Biochemist: This site mixes exposed hydrophobic and aromatic side chains with charged and polar ones. How can a binder cover the greasy patches while satisfying their neighbors? The target is a MarR family EPS-associated transcriptional regulator from Fibrobacterota.

Target sequence: MFEYKLIKEIERNPSHTQRSLARKLDVSLGKVNYMLAGLVEKGLIRARKLKNQPGNVRWQYILTPEGMHEKVRITRRYLRQRIVEFNALQREIESLEREIMQQKQHDDGKS

Starting minibinder: SEDEEELLYRMADLYYIGAAGPPEMSDADVEEILEEARELLRRYGPDHPGVVRRLKRTFEEIPFPRVREFRVARRLVELLAEALA

Backbone model:
């Protein structure tokens, strides 16, 4: 889920540029633009000005209080999705193992 | 090119910083963002009108009304249009 990964990267490094986010997440700038716009529209992130030097304007993306609250929900949804995917993969592996064993028994019996 | 990417990425960052700014962003903060945008367009815009056109279209077509209508965002579209004139 891209929304989870984007929020985690913003939290991890508030000084990300859109270029660095696009590279870190291995997505297009357009994808980053779209997702950032959605988070801003929902009031889940905002920009904060850094006060470290005059004449050098620095801004960070940060989670709002609403964004921090929503992060818990997004994290739970992402975890549930990953668990579903793991269980599906495990079932697929078991099915393939059974299929291989049936082919082996069938071939040995007919040779 | 390197110059085209510099113009593209830095203008995109200014747009979203302006859109994500606090509701009470000072007039001085707004003008600082716009002045940086003017400098980027002065420096790179004349040699890369295709990038300026692409930026203008991209910012006009963002499907989120609050982001598109925020005062910095609207001002940036105006600067991009002026650079094409």
């Amino acid at each position: 889920m891209f929304e989870y990964k984007l929020i985690k990267e913003i939290e991890r490094n508030p000084s990300h540029t859109q270029r660095s986010l696009a590279r870190k997440l291995d997505v297009s700038l357009g994808k980053v633009n779209y997702m950032l716009a959605g988070l801003v529209e929902k009031g889940l992130i905002r920009a904060r000005k850094l006060k470290n030097q005059p004449g050098n304007v620095r801004w960070q993306y940060i989670l709002t209080p609403e964004g921090m609250h929503e992060k818990v929900r997004i994290t739970r949804r992402y975890l549930r999705q990953r668990i579903v995917e793991f269980n599906a993969l495990q079932r697929e592996i078991e099915s393939l193992e059974r299929e291989i064993m049936q082919q082996k028994q069938h071939d040995d019996g007919k040779s | 090119s390197e110059d085209e990417e510099e113009l593209l990425y830095r203008m995109a960052d200014l747009y979203y910083i302006g859109a994500a700014g606090p509701p009470e962003m000072s007039d001085a903060d707004v003008e600082e963002i716009l002045e940086e945008a003017r400098e980027l367009l002065r420096r790179y815009g004349p040699d890369h009108p295709g990038v300026v056109r692409r930026l203008k279209r991209t910012f006009e077509e963002i499907p989120f009304p609050r982001v598109r209508e925020f005062r910095v965002a609207r001002r940036l579209v105006e600067l991009l249009a002026e650079a094409l004139a």

Structural biologist: All structures and binding effects here are computed predictions, not measurements. The binder's first helix runs from target Arg19 toward the strands bearing Ala47 and Trp59, while a later loop and helix meet target Tyr34 through Glu41. Each trial is compared with the best design so far, the parent sequence.

Biochemist: What do binder swaps Ile17Leu and Met25Arg do? Both old residues rest on target Trp59.

Structural biologist: Predicted affinity falls, and no reliable pose emerges. Reshaping one partner of the indole while charging another may spoil its hydrophobic cover.

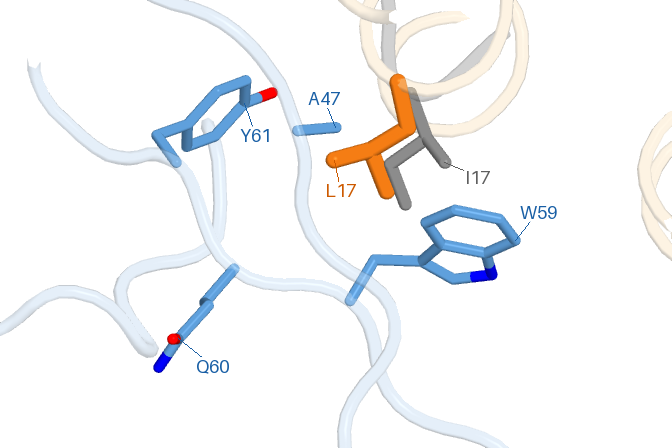
Ile17Leu near Trp59 and Tyr61, with the old side chain gray, the new one orange and target residues blue. Dashes in these pictures mark polar contacts in a single prediction; the text counts only contacts that most of the models share.

Biochemist: And Pro22Ser? The proline only grazes target Ala47 and Trp59.

Structural biologist: The modelled interaction gets stronger, so this becomes the parent sequence. Serine makes no lasting contact. Binder Ile17 gains target Tyr61, but other contacts disappear, leaving the improvement unexplained.

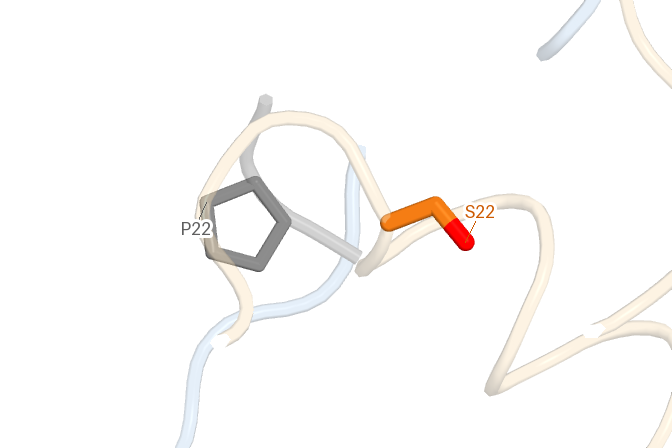
Pro22Ser, with the old binder overlaid on the new pose and no target residue close enough to show.

Biochemist: Next are Ala20Leu and Glu32Asp. Ala20 touches target Arg46, Ala47 and Tyr61, with a backbone hydrogen bond to Ala47; Glu32 forms a salt bridge with target Lys49.

Structural biologist: Computed binding goes down sharply, with no dependable pose. Leucine might push the paired backbones apart, though the shortened acid could also contribute.

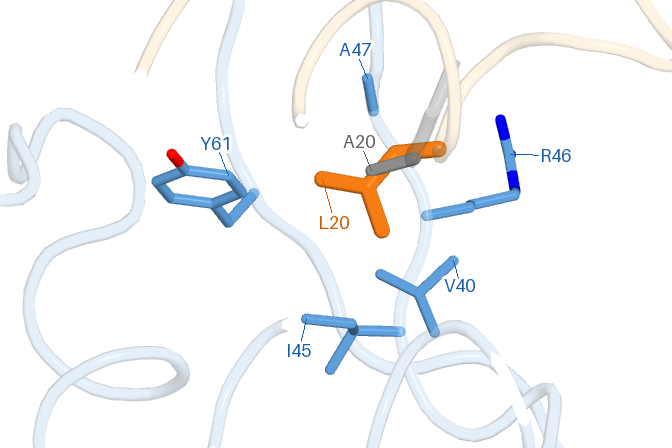
Ala20Leu beside target Arg46, Ala47 and Tyr61.

Biochemist: What about Asp13Glu, Ala19Leu and Phe64Arg? Asp13 meets target Gln18, Ala19 brushes Val40, and Phe64 covers Tyr34, Ala37, Gly38 and Glu41.

Structural biologist: This variant is predicted to bind worse. The pose shifts and Glu13 hydrogen-bonds to target Tyr61, but neither Leu19 nor Arg64 holds a contact. Losing the phenyl cover is a plausible cause.

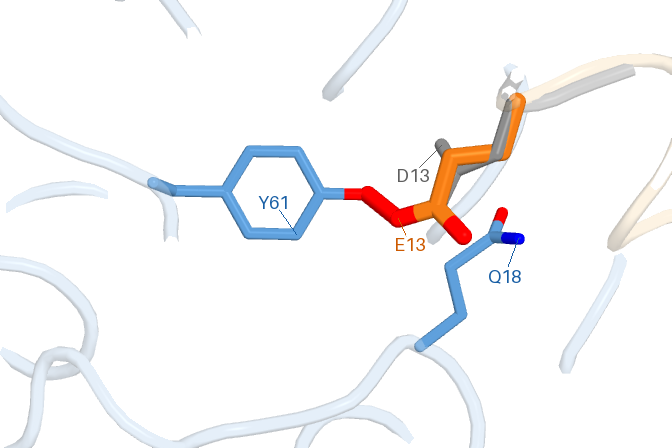
Asp13Glu near target Gln18 and Tyr61, with the old binder overlaid on the new pose.

Biochemist: Suppose we combine Ala12Gly and Val67Leu. Ala12 skims target Gln18 and Asn33; Val67 sits against Ala37, Val40 and Glu41, its backbone bonding to the last.

Structural biologist: Predicted affinity falls. Gly12 makes a backbone hydrogen bond to target Gln18, while Leu67 keeps its hydrogen bond but loses the packing against Glu41. Glycine may also loosen the helix.

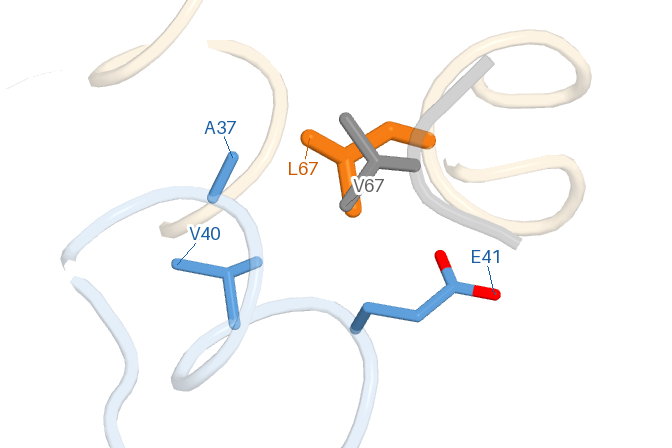
Val67Leu beside target Ala37, Val40 and Glu41.

Biochemist: And Val67Lys alone, at that same patch?

Structural biologist: The modelled interaction gets much weaker, and the pose is uncertain. Despite target Glu41 nearby, this spot probably suits a compact hydrophobic group.

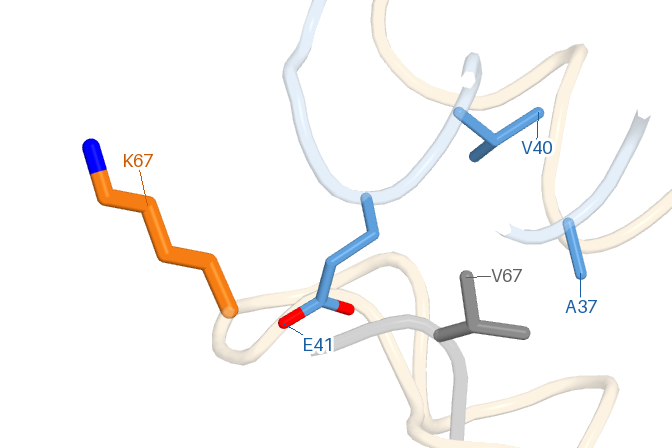
Val67Lys overlaid on the earlier pose, near target Ala37, Val40 and Glu41.

Biochemist: Binder Asp29 pairs with target Lys49 and leans on Trp59. What does Asp29Tyr do?

Structural biologist: It is expected to reduce affinity greatly. No convincing pose remains, suggesting that a ring cannot replace the salt bridge.

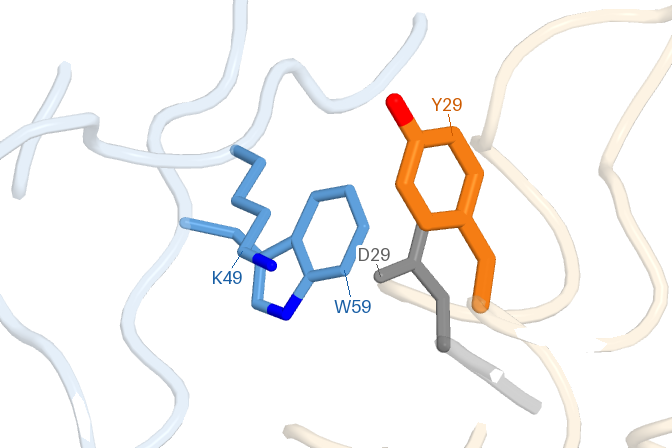
Asp29Tyr near target Lys49 and Trp59.

Biochemist: How about Glu24Thr with Pro65Val? The originals lightly touch target Ala47 and Glu41, respectively.

Structural biologist: Computed binding goes far down, without a trustworthy pose. Such slight contacts don't explain it; perhaps the proline sets the shape where its helix begins.

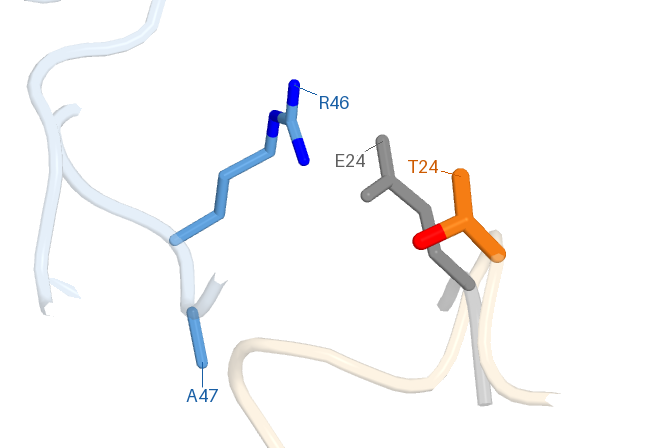
Glu24Thr near target Arg46 and Ala47.

Biochemist: Then Pro63Leu, where the loop's proline lies against target Tyr34?

Structural biologist: That is predicted to bind much worse, and its placement is unclear. Proline likely both fits the aromatic ring and stiffens the loop carrying binder Phe64.

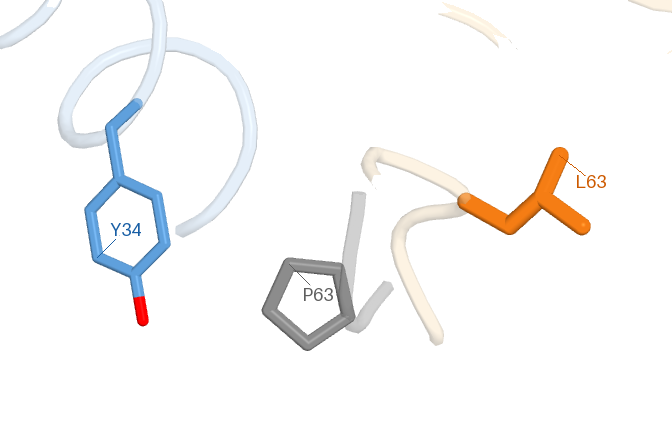
Pro63Leu overlaid on the earlier pose, beside target Tyr34.

Biochemist: Consider Asp13Tyr, Pro23Leu and Asp29Phe. Asp13 touches target Gln18, Pro23 has no regular partner, and Asp29 meets Lys49 and Trp59.

Structural biologist: Predicted affinity falls steeply, with no credible pose. Losing the Asp29 charge again could suffice, so the other swaps are hard to judge.

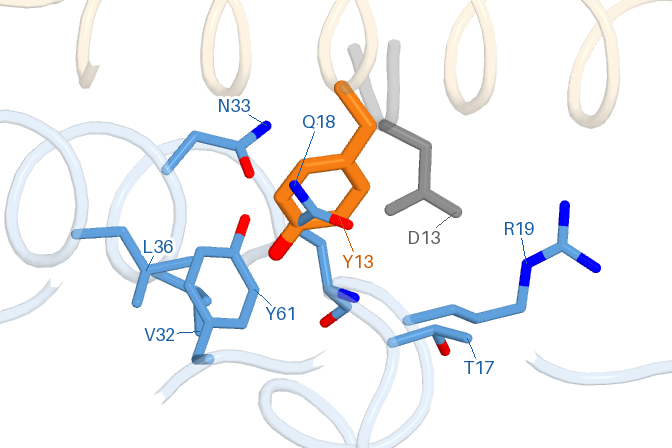
Asp13Tyr overlaid on the earlier pose, near target Thr17, Gln18 and Tyr61.

Biochemist: Binder Tyr16 lies on target Asn33 and Ala37. What happens with Tyr16Trp?

Structural biologist: The modelled interaction gets weaker. Tryptophan reaches target Gln18 and Tyr61 and keeps Ala37, but leaves Asn33. The broad, rigid indole may fit this hollow poorly.

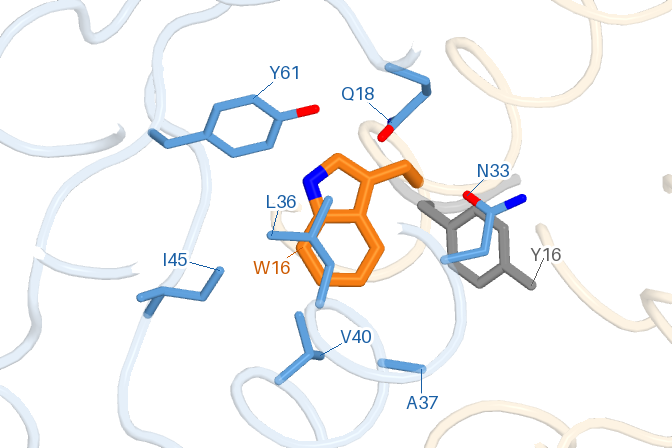
Tyr16Trp among target Gln18, Asn33, Ala37 and Tyr61.

Biochemist: And Glu5Leu, Asp13Gly and Arg66Glu? Glu5 grazes target Arg19, Asp13 contacts Gln18, and Arg66 packs and hydrogen-bonds with Glu41.

Structural biologist: Together they are expected to reduce affinity severely, and no pose is secure. Glu66 could repel target Glu41, and glycine could destabilize the first helix.

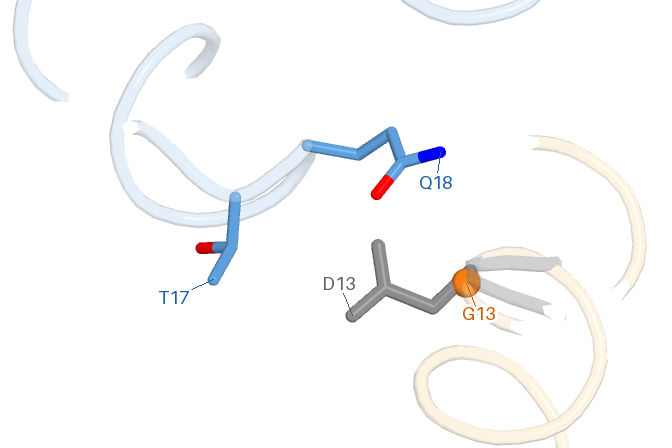
Asp13Gly overlaid on the earlier pose, near target Thr17 and Gln18.

Biochemist: What of Tyr9Ile with Asp29Val? Tyr9 rests on target Arg19 and Leu29, and binder Asp29 on target Lys49 and Trp59.

Structural biologist: Computed binding goes down heavily, leaving the pose unresolved. The missing salt bridge is again a suspect, which obscures isoleucine's effect.

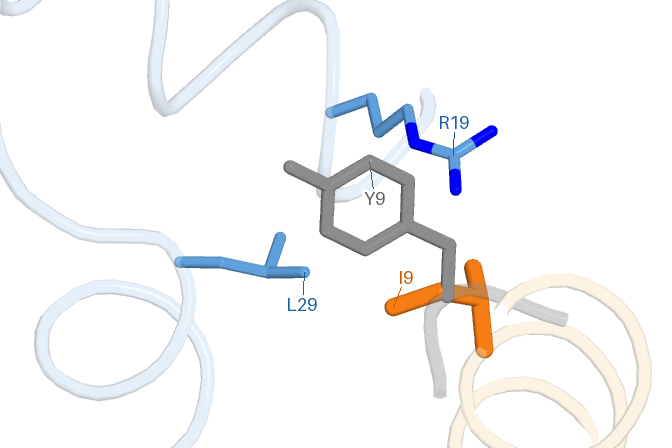
Tyr9Ile beside target Arg19 and Leu29.

Biochemist: Now Ala12Phe, Tyr16Met and Ile62Tyr. Ala12 skims target Gln18 and Asn33, Tyr16 contacts Asn33 and Ala37, and Ile62 just reaches Ala37.

Structural biologist: Predicted affinity rises greatly, giving a new parent sequence. Phe12 packs against target Asn33 and bonds through its backbone to Gln18. Met16 settles against Leu36, Ala37 and Tyr61, while Tyr62 hydrogen-bonds to Asn33 and covers Ala37. Flexible methionine may leave room for both rings, but no swap can be credited alone.

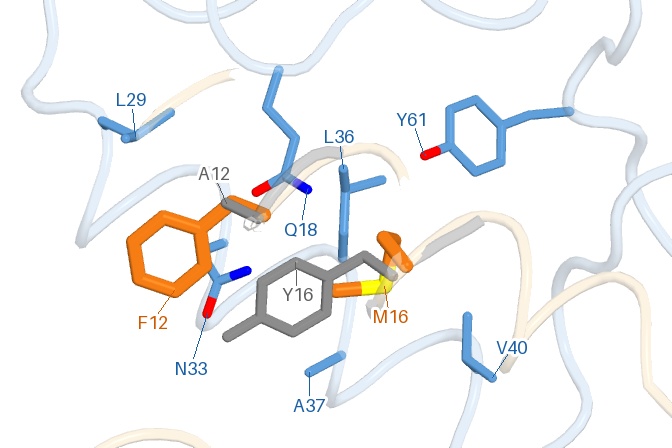
Tyr16Met and Ala12Phe around target Gln18, Asn33, Leu36, Ala37 and Tyr61.

Biochemist: How do Tyr9Gln, Met25Trp and Phe64Gln fare? Tyr9 touches target Arg19 and Leu29, Met25 touches Trp59, and Phe64 spans Tyr34 to Glu41.

Structural biologist: The modelled interaction gets far weaker. Trp25 adds target Ala47 and Arg48, but Gln9 loses Leu29, Gln64 disengages, and binder Val67 leaves Glu41. Once more, a polar residue at position 64 seems a poor substitute.

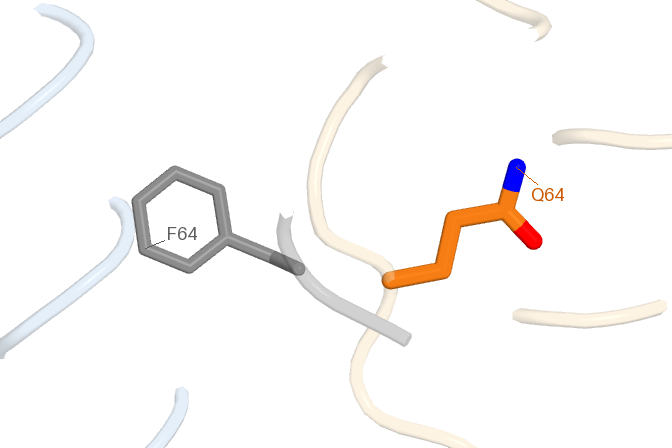
Phe64Gln, with the old binder overlaid on the new pose and no target residue within drawing range.

Biochemist: And Tyr9Ser with Glu32Phe? Tyr9 still meets target Arg19 and Leu29, and Glu32 pairs with Lys49.

Structural biologist: This is predicted to bind better and becomes the parent sequence. Ser9 keeps both partners, while Phe32 finds no stable one, so that salt bridge appears dispensable. Binder Leu8, Asp13 and Met16 gain contacts, perhaps because serine lets the helix settle closer.

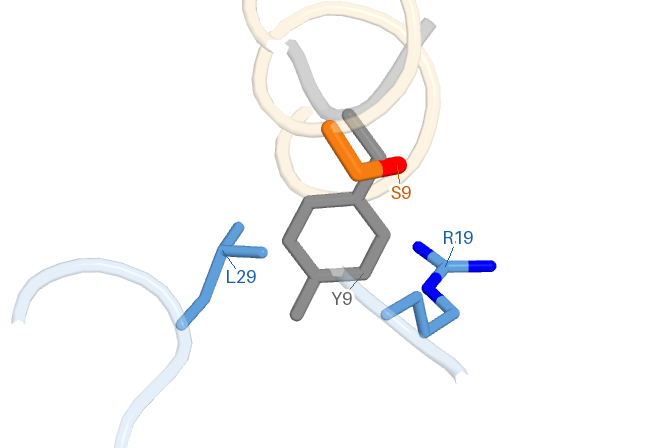
Tyr9Ser beside target Arg19 and Leu29.

Biochemist: What about Ser9Asp, Met16Asn and Gly21Met? Ser9 touches target Arg19 and Leu29; Met16 contacts Asn33, Leu36, Ala37 and Tyr61; Gly21 brushes Ala47 and Trp59.

Structural biologist: Computed binding goes down a long way. Asp9 forms a salt bridge with target Arg19, Asn16 hydrogen-bonds to Asn33, and Met21 packs on Ala47 and Trp59. These gains apparently cannot offset the lost hydrophobic packing at position 16 and binder Asp13's lost hydrogen bond to target Gln18.

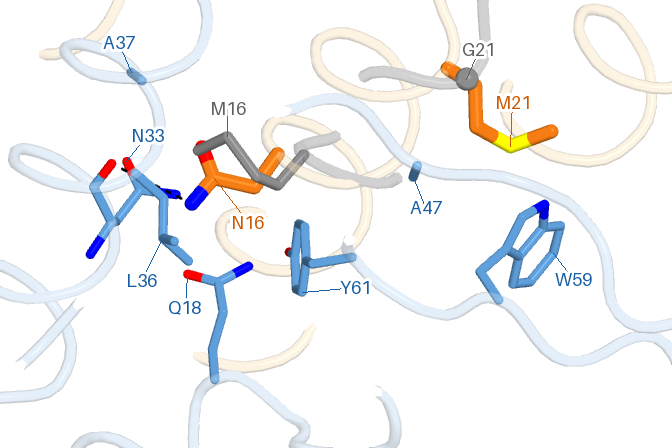
Met16Asn and Gly21Met with target Asn33, Leu36, Ala47 and Trp59.

Biochemist: And Phe12Tyr with Ala20Val? Phe12 engages target Gln18, Leu29 and Asn33; Ala20 meets Val40, Arg46, Tyr61 and the Ala47 backbone.

Structural biologist: Predicted affinity falls. Tyr12 keeps the same partners, but Val20 loses target Tyr61 and the backbone hydrogen bond, and binder Met16 leaves Asn33. Extra bulk at position 20 probably holds the backbones apart.

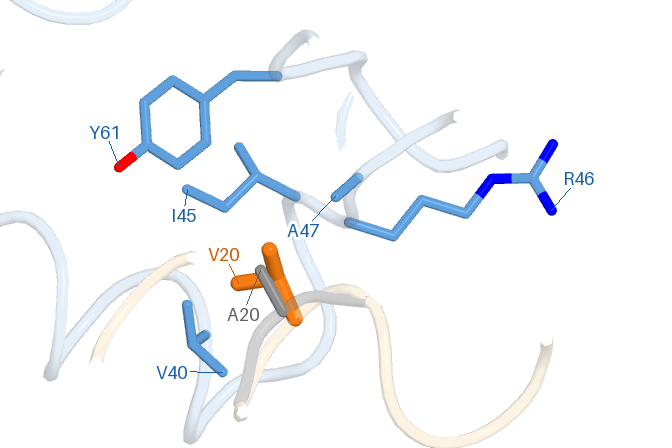
Ala20Val near target Val40, Arg46, Ala47 and Tyr61.

Biochemist: Which design comes out best?

Structural biologist: The one carrying Tyr9Ser, Ala12Phe, Tyr16Met, Pro22Ser, Glu32Phe and Ile62Tyr. It is predicted to bind far better than the start, with a confidently modelled interface.

Final sequence: SEDEEELLSRMFDLYMIGAAGSPEMSDADVEFILEEARELLRRYGPDHPGVVRRLKRTFEEYPFPRVREFRVARRLVELLAEALA

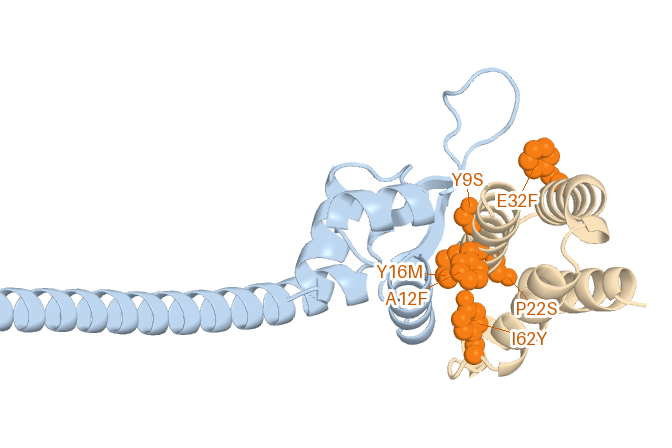
The final complex, with the target pale blue, the binder pale orange and side chains changed from the start as orange spheres.

Biochemist: So what does this target want from a binder?

Structural biologist: The predictions favor close packing around target Asn33 and Ala37, supplied jointly by binder Phe12, flexible Met16 and hydrogen-bonding Tyr62. They favor small residues at position 9, facing target Arg19 and Leu29, and position 20, against the Ala47 backbone. Binder Ile17 and Met25 give target Trp59 hydrophobic cover, while Asp29 supplies an acid for Lys49. Along the target helix from Tyr34 to Glu41, the preferred set is rigid Pro63, aromatic Phe64, hydrogen-bonding Arg66 and compact Val67.

Single swaps argue against tyrosine at 29, leucine at 63, lysine at 67 and tryptophan at 16. Combined swaps suggest, less firmly, avoiding bulk at 20, polar residues at 64, and trading hydrophobic packing at 16 for hydrogen bonds.